# Designing an antibody against a helix-turn-helix protein

The target is a helix-turn-helix domain-containing protein from Gammaproteobacteria: MSNQESYLRLLSESGLTQAQSAELITAVTQRPCSVRTVRSWLADSTKPSARPCPDWAIAALTKGITELSNT

The starting Fv, numbered sequentially along each chain (H: heavy, L: light): VH: EVQLQQSGAELVKPGASVKLSCTASGFDITELNMHWVKQRPEKGLEWIGRIYALLDIAKYDPKFQDKATITADTSSNTAYLQLSSLTSEDTAVYYCAGETDEGFAYWGQGTTLTVSS VL: DIQMTQSPASLSASVGETVTITCRASGNVLNWVAWYQQKQGKSPQLLVYNANNLADGVPSRFSGSGSGTQYSLKINSLQPEDFGSYYCQHSAGLRITFGGGTKLEIK

Here is the predicted structure of the unmutated complex.
């Protein structure tokens, strides 16, 4: 499963929007993550705006979702 | 330009099932979560659940897990709410809504369901 | 499981007045709070998202504020078209929850 597919599945399972996932990643990593960056990770690979979704984004989003579930 | 068009009013008997529809125009339902909301006057707005149509993943409020089934048909750009084992408690207006980064920005006009013997 | 306790349940006010509706979350909701207006016989419409952002097309007399567990919708200089029902919503996470609503009536 690609990181893009993993990211989309995390959104679907959690119900977070792309903007909310960027906010959660920011909270987890303590570094800015914009919704524009998330959109670039999820863009069709043929588009010039597309960027590979990094492993750390999957880890950060997973951690943030887990922490939301524990509250 | 964006529109969610819901199916027409339903009058059904207790114990039956019904399937309500919500057809989107002006956007692709695979781009966002589609939600269903129940409204009875005494209860206000109640969230039923959502579907992420691209992956066919639906999630429900626990109160509706044994009542509702949310599905989507991406080829017709339509979300569905099926309600089973209908009782008088299911009499309500049902809304579909599309969730953008700005919350539930798109709403259908509502479908009135009346469950009456 | 976040509950949203909205108050007051009903409110009477005159055109030109300023009113405030409040919503208390049972836990920290990270400013993921939205506000909706619903006029009689119509669908809800989004007014405010993420606690304090106005949705497109919403008049500037509406504003949202709050953090943590306390959130407010303020309507300055009420207009005749502002009367109706208002709902807060916890707008993220595994479950979406709405406040009980506030019916705003003309005095």
């Amino acid at each position: 499963m690609s990181n893009q597919e993993s990211y989309l599945r995390l959104l679907s399972e959690s119900g977070l929007t792309q903007a909310q996932s960027a906010e959660l990643i920011t909270a987890v990593t303590q570094r800015p993550c914009s919704v524009r960056t998330v959109r670039s990770w999820l863009a069709d690979s043929t588009k010039p705006s597309a960027r590979p979704c990094p492993d750390w984004a999957i880890a950060a989003l997973t951690k943030g979702i887990t922490e939301l579930s524990n509250t | 330009e964006v529109q969610l068009q819901q199916s027409g009013a339903e009058l059904v008997k207790p114990g039956a099932s019904v399937k309500l529809s919500c057809t989107a125009s002006g956007f692709d339902i695979t781009e966002l979560n589609m939600h269903w909301v129940k409204q009875r006057p005494e209860k206000g707005l109640e969230w039923i659940g959502r579907i992420y149509a691209l992956l066919d993943i639906a999630k429900y409020d626990p109160k509706f897990q044994d009542k509702a089934t949310i599905t989507a048909d991406t080829s017709s750009n339509t979300a569905y709410l099926q309600l089973s084992s209908l009782t008088s408690e299911d009499t309500a207006v049902y809304y579909c809504a599309g969730e953008t980064d700005e919350g539930f920005a798109y709403w259908g006009q509502g479908t009135t369901l009346t469950v009456s013997s | 499981d976040i509950q949203m306790t909205q108050s007051p349940a009903s409110l009477s006010a005159s055109v030109g007045e300023t009113v405030t509706i409040t919503c208390r979350a049972s836990g920290n909701v990270l400013n993921w709070v939205a506000w909706y207006q619903q006029k009689q016989g119509k669908s809800p419409q989004l007014l405010v998202y993420n606690a304090n952002n106005l949705a497109d097309g919403v008049p500037s007399r509406f504003s949202g504020s709050g953090s943590g567990t306390q959130y407010s919708l303020k309507i300055n200089s009420l207009q005749p078209e502002d009367f109706g029902s208002y709902y807060c919503q916890h707008s993220a996470g595994l479950r979406i929850t709405f406040g009980g609503g506030t019916k705003l009536e003309i005095k």

All structures and binding effects here are model predictions, and experiments might show something different.

## CDR-H2 and CDR-L3

The first variant combines H:Y52->H with L:A92->R. H:Y52 packs on target S12, while L:A92 only grazes target L16 and Q20. The pair comes out ahead in the prediction and becomes the parent, on which further mutations are made. H:H52 keeps the S12 contact, and L:R92 packs on target L68 and hydrogen-bonds to T71. Arginine's reach may help, but this variant cannot separate the two mutations.

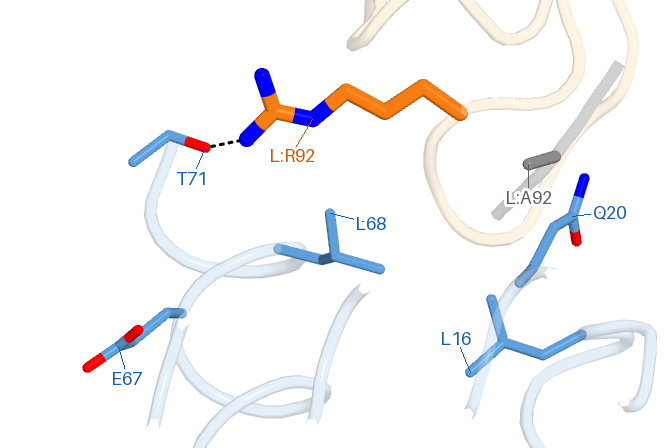
L:A92->R near target L16, Q20, L68 and T71, with the old side chain gray, the new one orange and target residues blue. Here and below, any dashes link polar atoms that lie close in one sampled model; only those that persist from model to model count as bonds in the text.

## The CDR-H3 tip and CDR-L3

H:D101->E lengthens an aspartate that packs on target A19, hydrogen-bonds to its backbone and forms a salt bridge with R39. The predicted effect is negative. Glutamate keeps the backbone bond and packs on T17 but loses the salt bridge, probably because the extra methylene displaces the carboxylate.

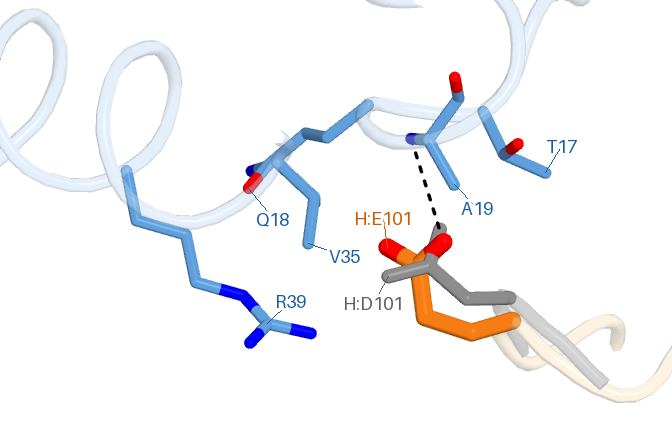
H:D101->E with target T17, A19 and R39.

Next, H:D101->T removes that carboxylate, and L:L94->A trims a leucine resting on target S14. This variant ranks far worse, and the model cannot place it reliably on the target. Losing both the charge and the packing may be responsible, in unknown shares.

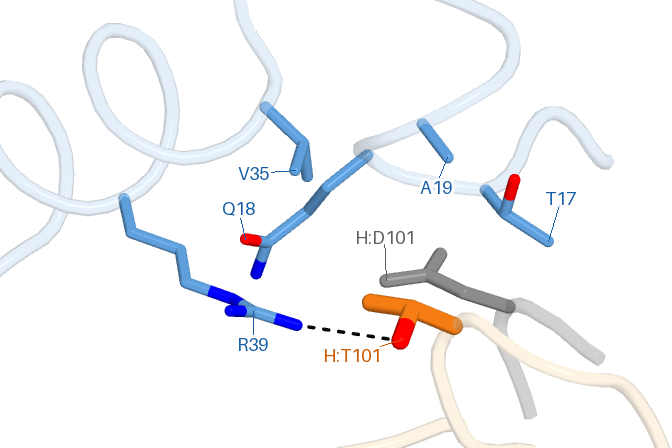
H:D101->T with target T17, A19 and R39.

L:R92->F and L:L94->F put aromatic rings in place of the residues touching target L68, T71 and S14. The ranking is about level, so the parent stays. L:F92 packs on L68 and T71, and L:F94 extends from S14 to I65 and S69. This added packing may offset the lost T71 hydrogen bond and the lost contact between L:W32 and target L24.

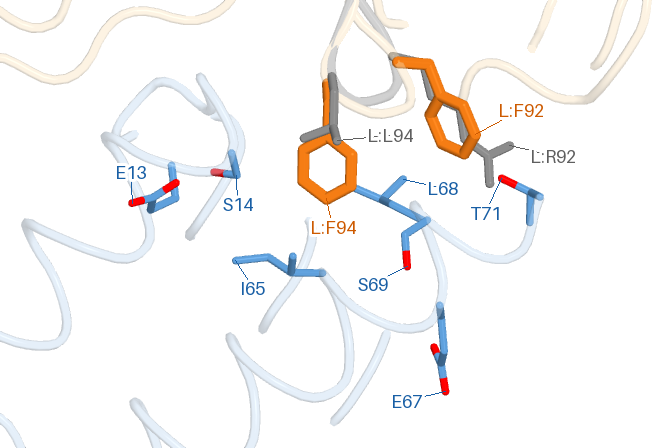
L:R92->F and L:L94->F with target S14, I65, L68, S69 and T71.

## CDR-H3 beside target T17

H:E99->Y replaces a glutamate that packs on T17, in a target loop. The predicted effect is neutral, and the mutation is not kept. Tyrosine packs on the same threonine, so its ring apparently adds little.

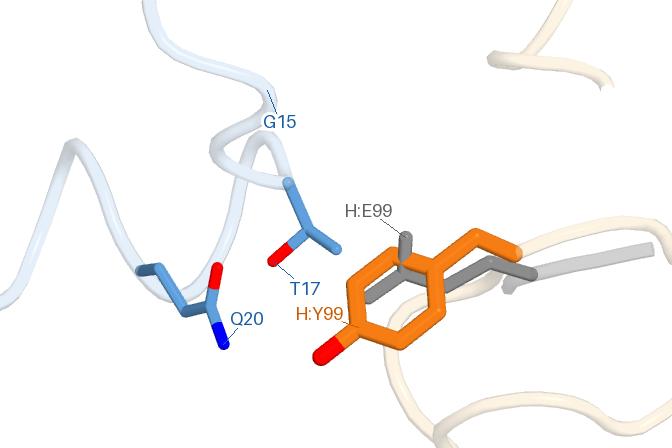
H:E99->Y with target G15, T17 and Q20.

H:E99->Q swaps the same glutamate for its amide. It is expected to enhance affinity and joins the parent. The T17 contact is unchanged. Glutamine may avoid the cost of partly burying a charge while keeping glutamate's shape. Charge alone is an incomplete explanation, since uncharged tyrosine brings no gain.

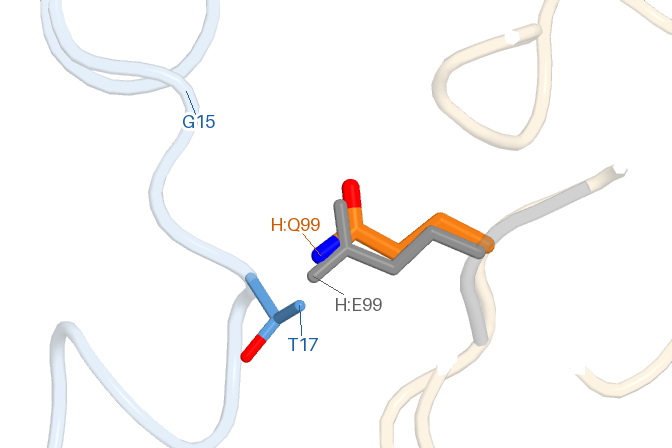
H:E99->Q with target G15 and T17.

H:D101->E is now tested alongside H:Q99. In this parent, the aspartate hydrogen-bonds to target T17 as well as engaging A19 and R39. The variant comes out behind in the prediction. Glutamate bonds to the Q18 and A19 backbone but gives up the T17 bond and the R39 salt bridge, and the H:K59 salt bridge to target E13 also disappears. These losses plausibly outweigh the gain.

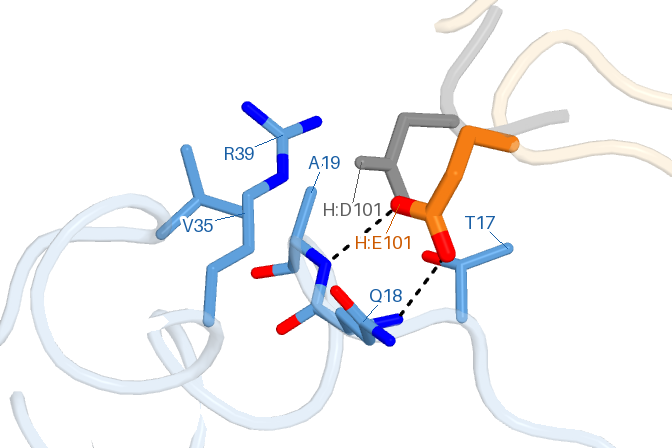
H:D101->E with target T17, Q18, A19 and R39.

## Around target S12 and L68

H:L55->K and L:R92->E alter a leucine lying against target L8, R9 and S12, and the arginine at L68 and T71. The pair is far inferior by the score. H:K55 retains only S12, and L:E92 keeps L68 without the T71 bond. Lysine probably suits the greasy L8 and positive R9 poorly, although either mutation could drive the drop.

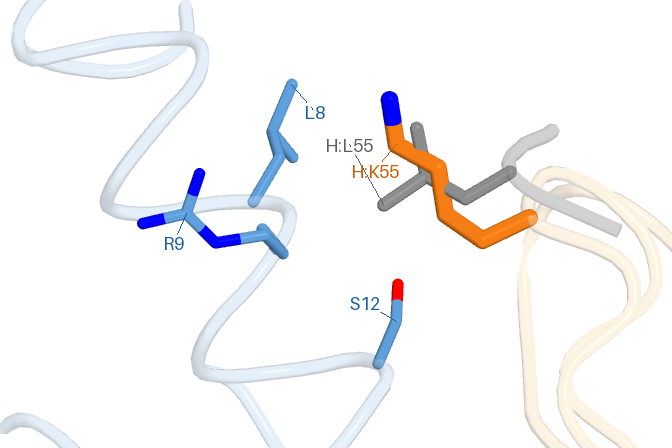
H:L55->K with target L8, R9 and S12.

The next variant combines H:E31->D and H:N33->Y with the reversions H:H52->Y and H:Q99->E. In the parent, H:E31 has no steady contact, H:N33 brushes target G15 and L16, H:H52 packs on S12, and H:Q99 packs on T17. The set ranks worse. H:Y33 hydrogen-bonds to the backbone of target L11, S12 and L16, and H:Y52 adds packing on L8, but H:D101 loses its T17 bond. The reversions may mask any benefit from H:Y33.

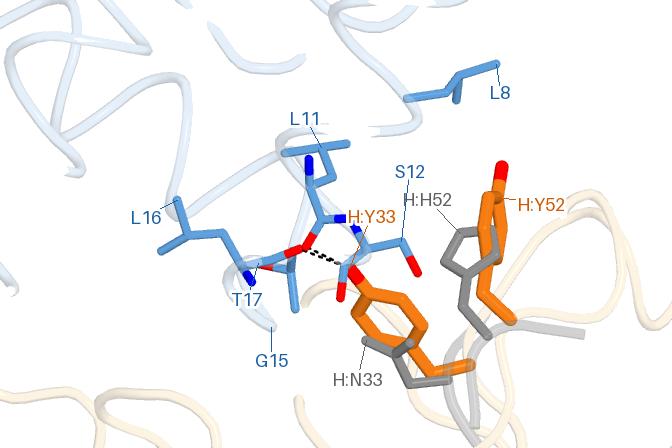
H:N33->Y and H:H52->Y with target L8, L11, S12, G15 and L16.

## The light-chain loops

L:W32->M accompanies L:R92->Y, which again replaces the arginine at target L68 and T71. The tryptophan packs across target L16, Q20, E23, L24 and L68 and hydrogen-bonds to E23. Predicted affinity is sharply reduced, and no dependable binding pose emerges. Methionine lacks the indole's broad face and NH donor, making it the likelier cause, especially as an aromatic L:F92 is tolerated in an earlier pair. Neither mutation is tested alone, however.

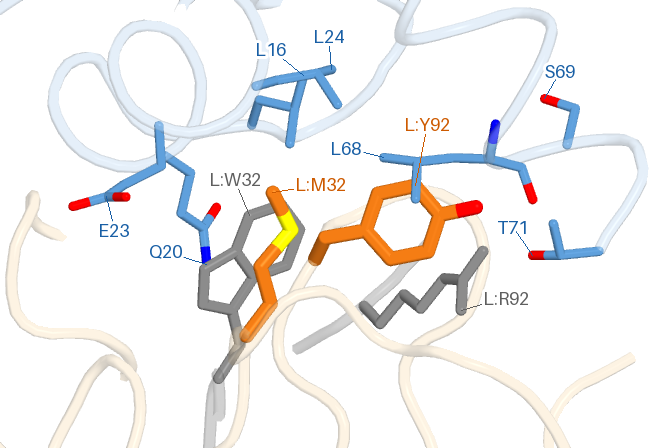
L:W32->M and L:R92->Y with target L16, Q20, E23, L24, L68 and T71.

L:A55->E changes a CDR-L2 residue with no steady target contact. It scores about the same as the parent and is left out. The glutamate also finds no partner, which probably explains the lack of effect.

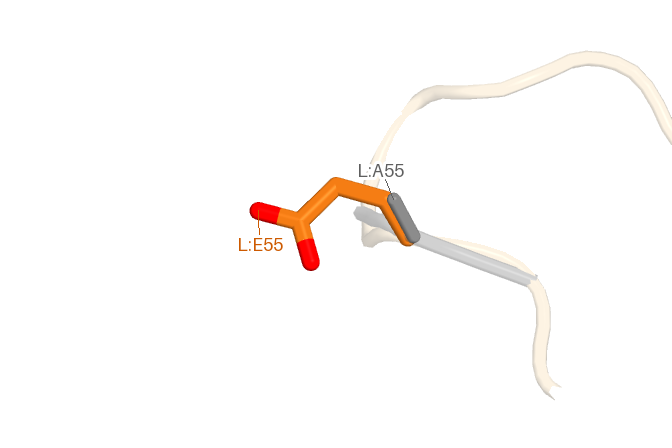
L:A55->E, with no target residue close enough to be drawn.

## Along the target's S12–S14 stretch

H:I57->L exchanges an isoleucine packed on target S12 and E13 for its isomer. The predicted effect is strongly negative. Leucine touches the same residues, while H:R50 trades packing on target G15 for a bond to the S12 backbone. These contacts do not explain so large a drop, but isoleucine's β-branched shape may fit the helix more snugly.

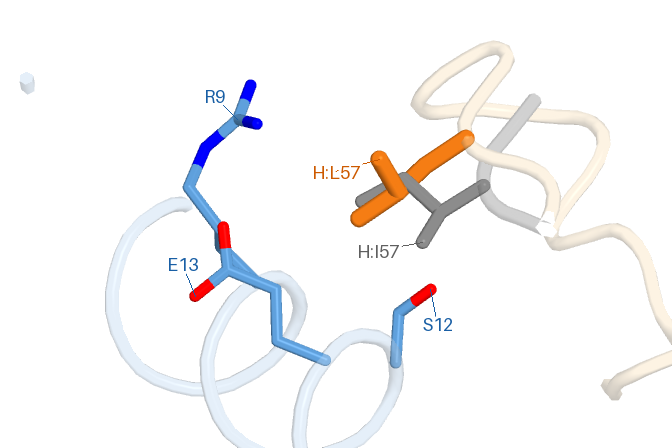
H:I57->L with target R9, S12 and E13.

H:H52->Y restores the starting tyrosine, this time alone, where histidine packs on target S12. The variant is inferior by the score. Tyrosine still touches S12, so the smaller ring may simply fit better. The result suggests that histidine contributes to the first variant's gain.

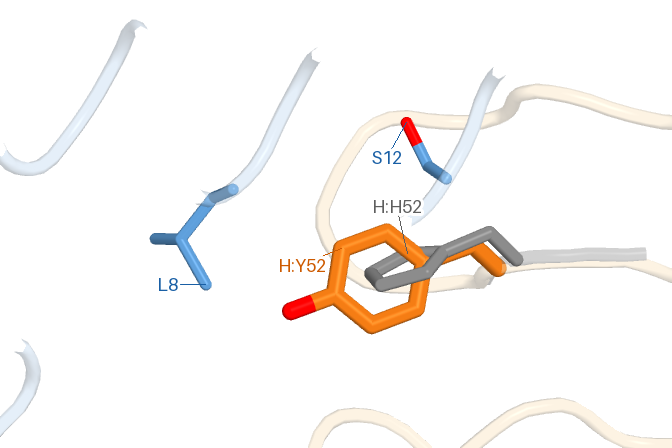
H:H52->Y with target L8 and S12.

L:L94->I rebranches the leucine that packs on target S14. It ranks better and is carried forward. Isoleucine only skims E13 and S14, so direct contact does not account for the gain. An effect on the shape of CDR-L3 is one possibility.

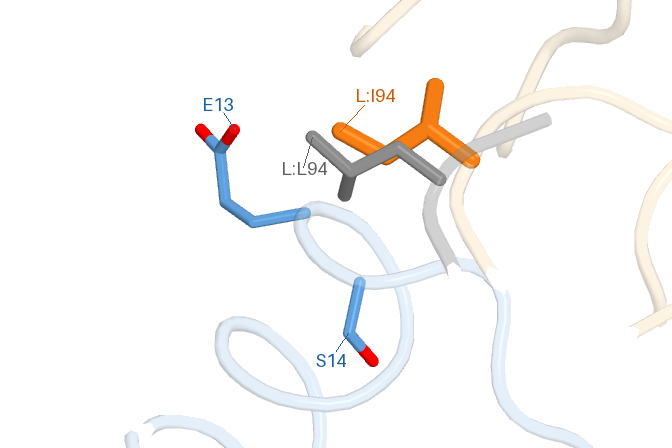
L:L94->I with target E13 and S14.

## Across the heavy-chain loops

H:L32->I, H:N33->S, H:L54->G and H:D101->E are made together. H:L32 has no steady contact, H:N33 grazes target G15, and H:L54 grazes L8. H:D101 bonds to T17 and the Q18 and A19 backbone, and pairs with R39. The combination is superior by the score and becomes the parent.

H:I32 and H:G54 make no steady contact, and H:S33 brushes target S12. H:E101 packs on T17 and Q18 and keeps the backbone bonds, without the salt bridge. Meanwhile, H:L55 and H:I57 gain contacts with target R9, and H:R50 bonds to the S12 backbone. The smaller residues may let CDR-H2 settle against the helix. Since H:D101->E alone falls behind in both earlier tests, it may be either helped by these changes or a cost they outweigh.

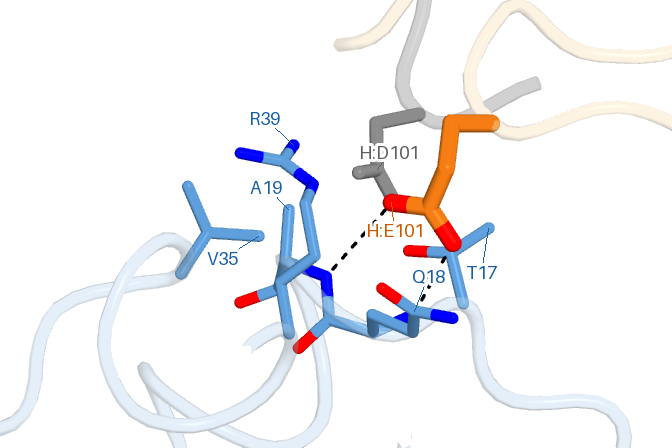
H:D101->E with target T17, Q18, A19 and R39.

## What the target wants from a binder

This last parent is the best design overall, ranking far better than the start with a confidently predicted interface: VH: EVQLQQSGAELVKPGASVKLSCTASGFDITEISMHWVKQRPEKGLEWIGRIHAGLDIAKYDPKFQDKATITADTSSNTAYLQLSSLTSEDTAVYYCAGQTEEGFAYWGQGTTLTVSS VL: DIQMTQSPASLSASVGETVTITCRASGNVLNWVAWYQQKQGKSPQLLVYNANNLADGVPSRFSGSGSGTQYSLKINSLQPEDFGSYYCQHSRGIRITFGGGTKLEIK

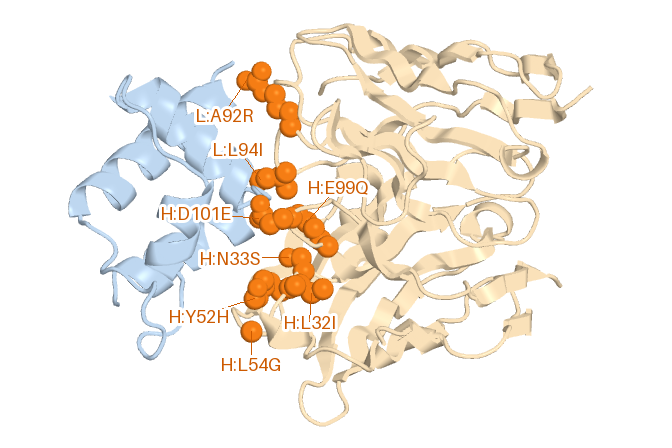
The final complex, with the target pale blue, the binder pale orange and side chains that differ from the start as orange spheres.

Along the target helix bearing L8, R9, S12 and E13, the predictions favor compact packing from H:H52 and β-branched H:I57. The best design also keeps hydrophobic H:L55, with H:R50 bonding to the backbone and H:K59 pairing with E13.

Around target T17–A19, they favor glutamine at H:99 and a carboxylate at H:101 to accept backbone hydrogen bonds. Aspartate ranks better when only that position differs, and glutamate comes out ahead only alongside the other heavy-chain mutations.

On the light chain, they favor keeping L:W32 against target L16, Q20, E23, L24 and L68, a side chain such as L:R92 that reaches L68 and T71, and isoleucine at L:94.

The predictions argue against leucine at H:57 and tyrosine at H:52. They also warn against the paired mutations that remove L:W32, the H:101 carboxylate or H:L55, though the blame within each pair remains unresolved.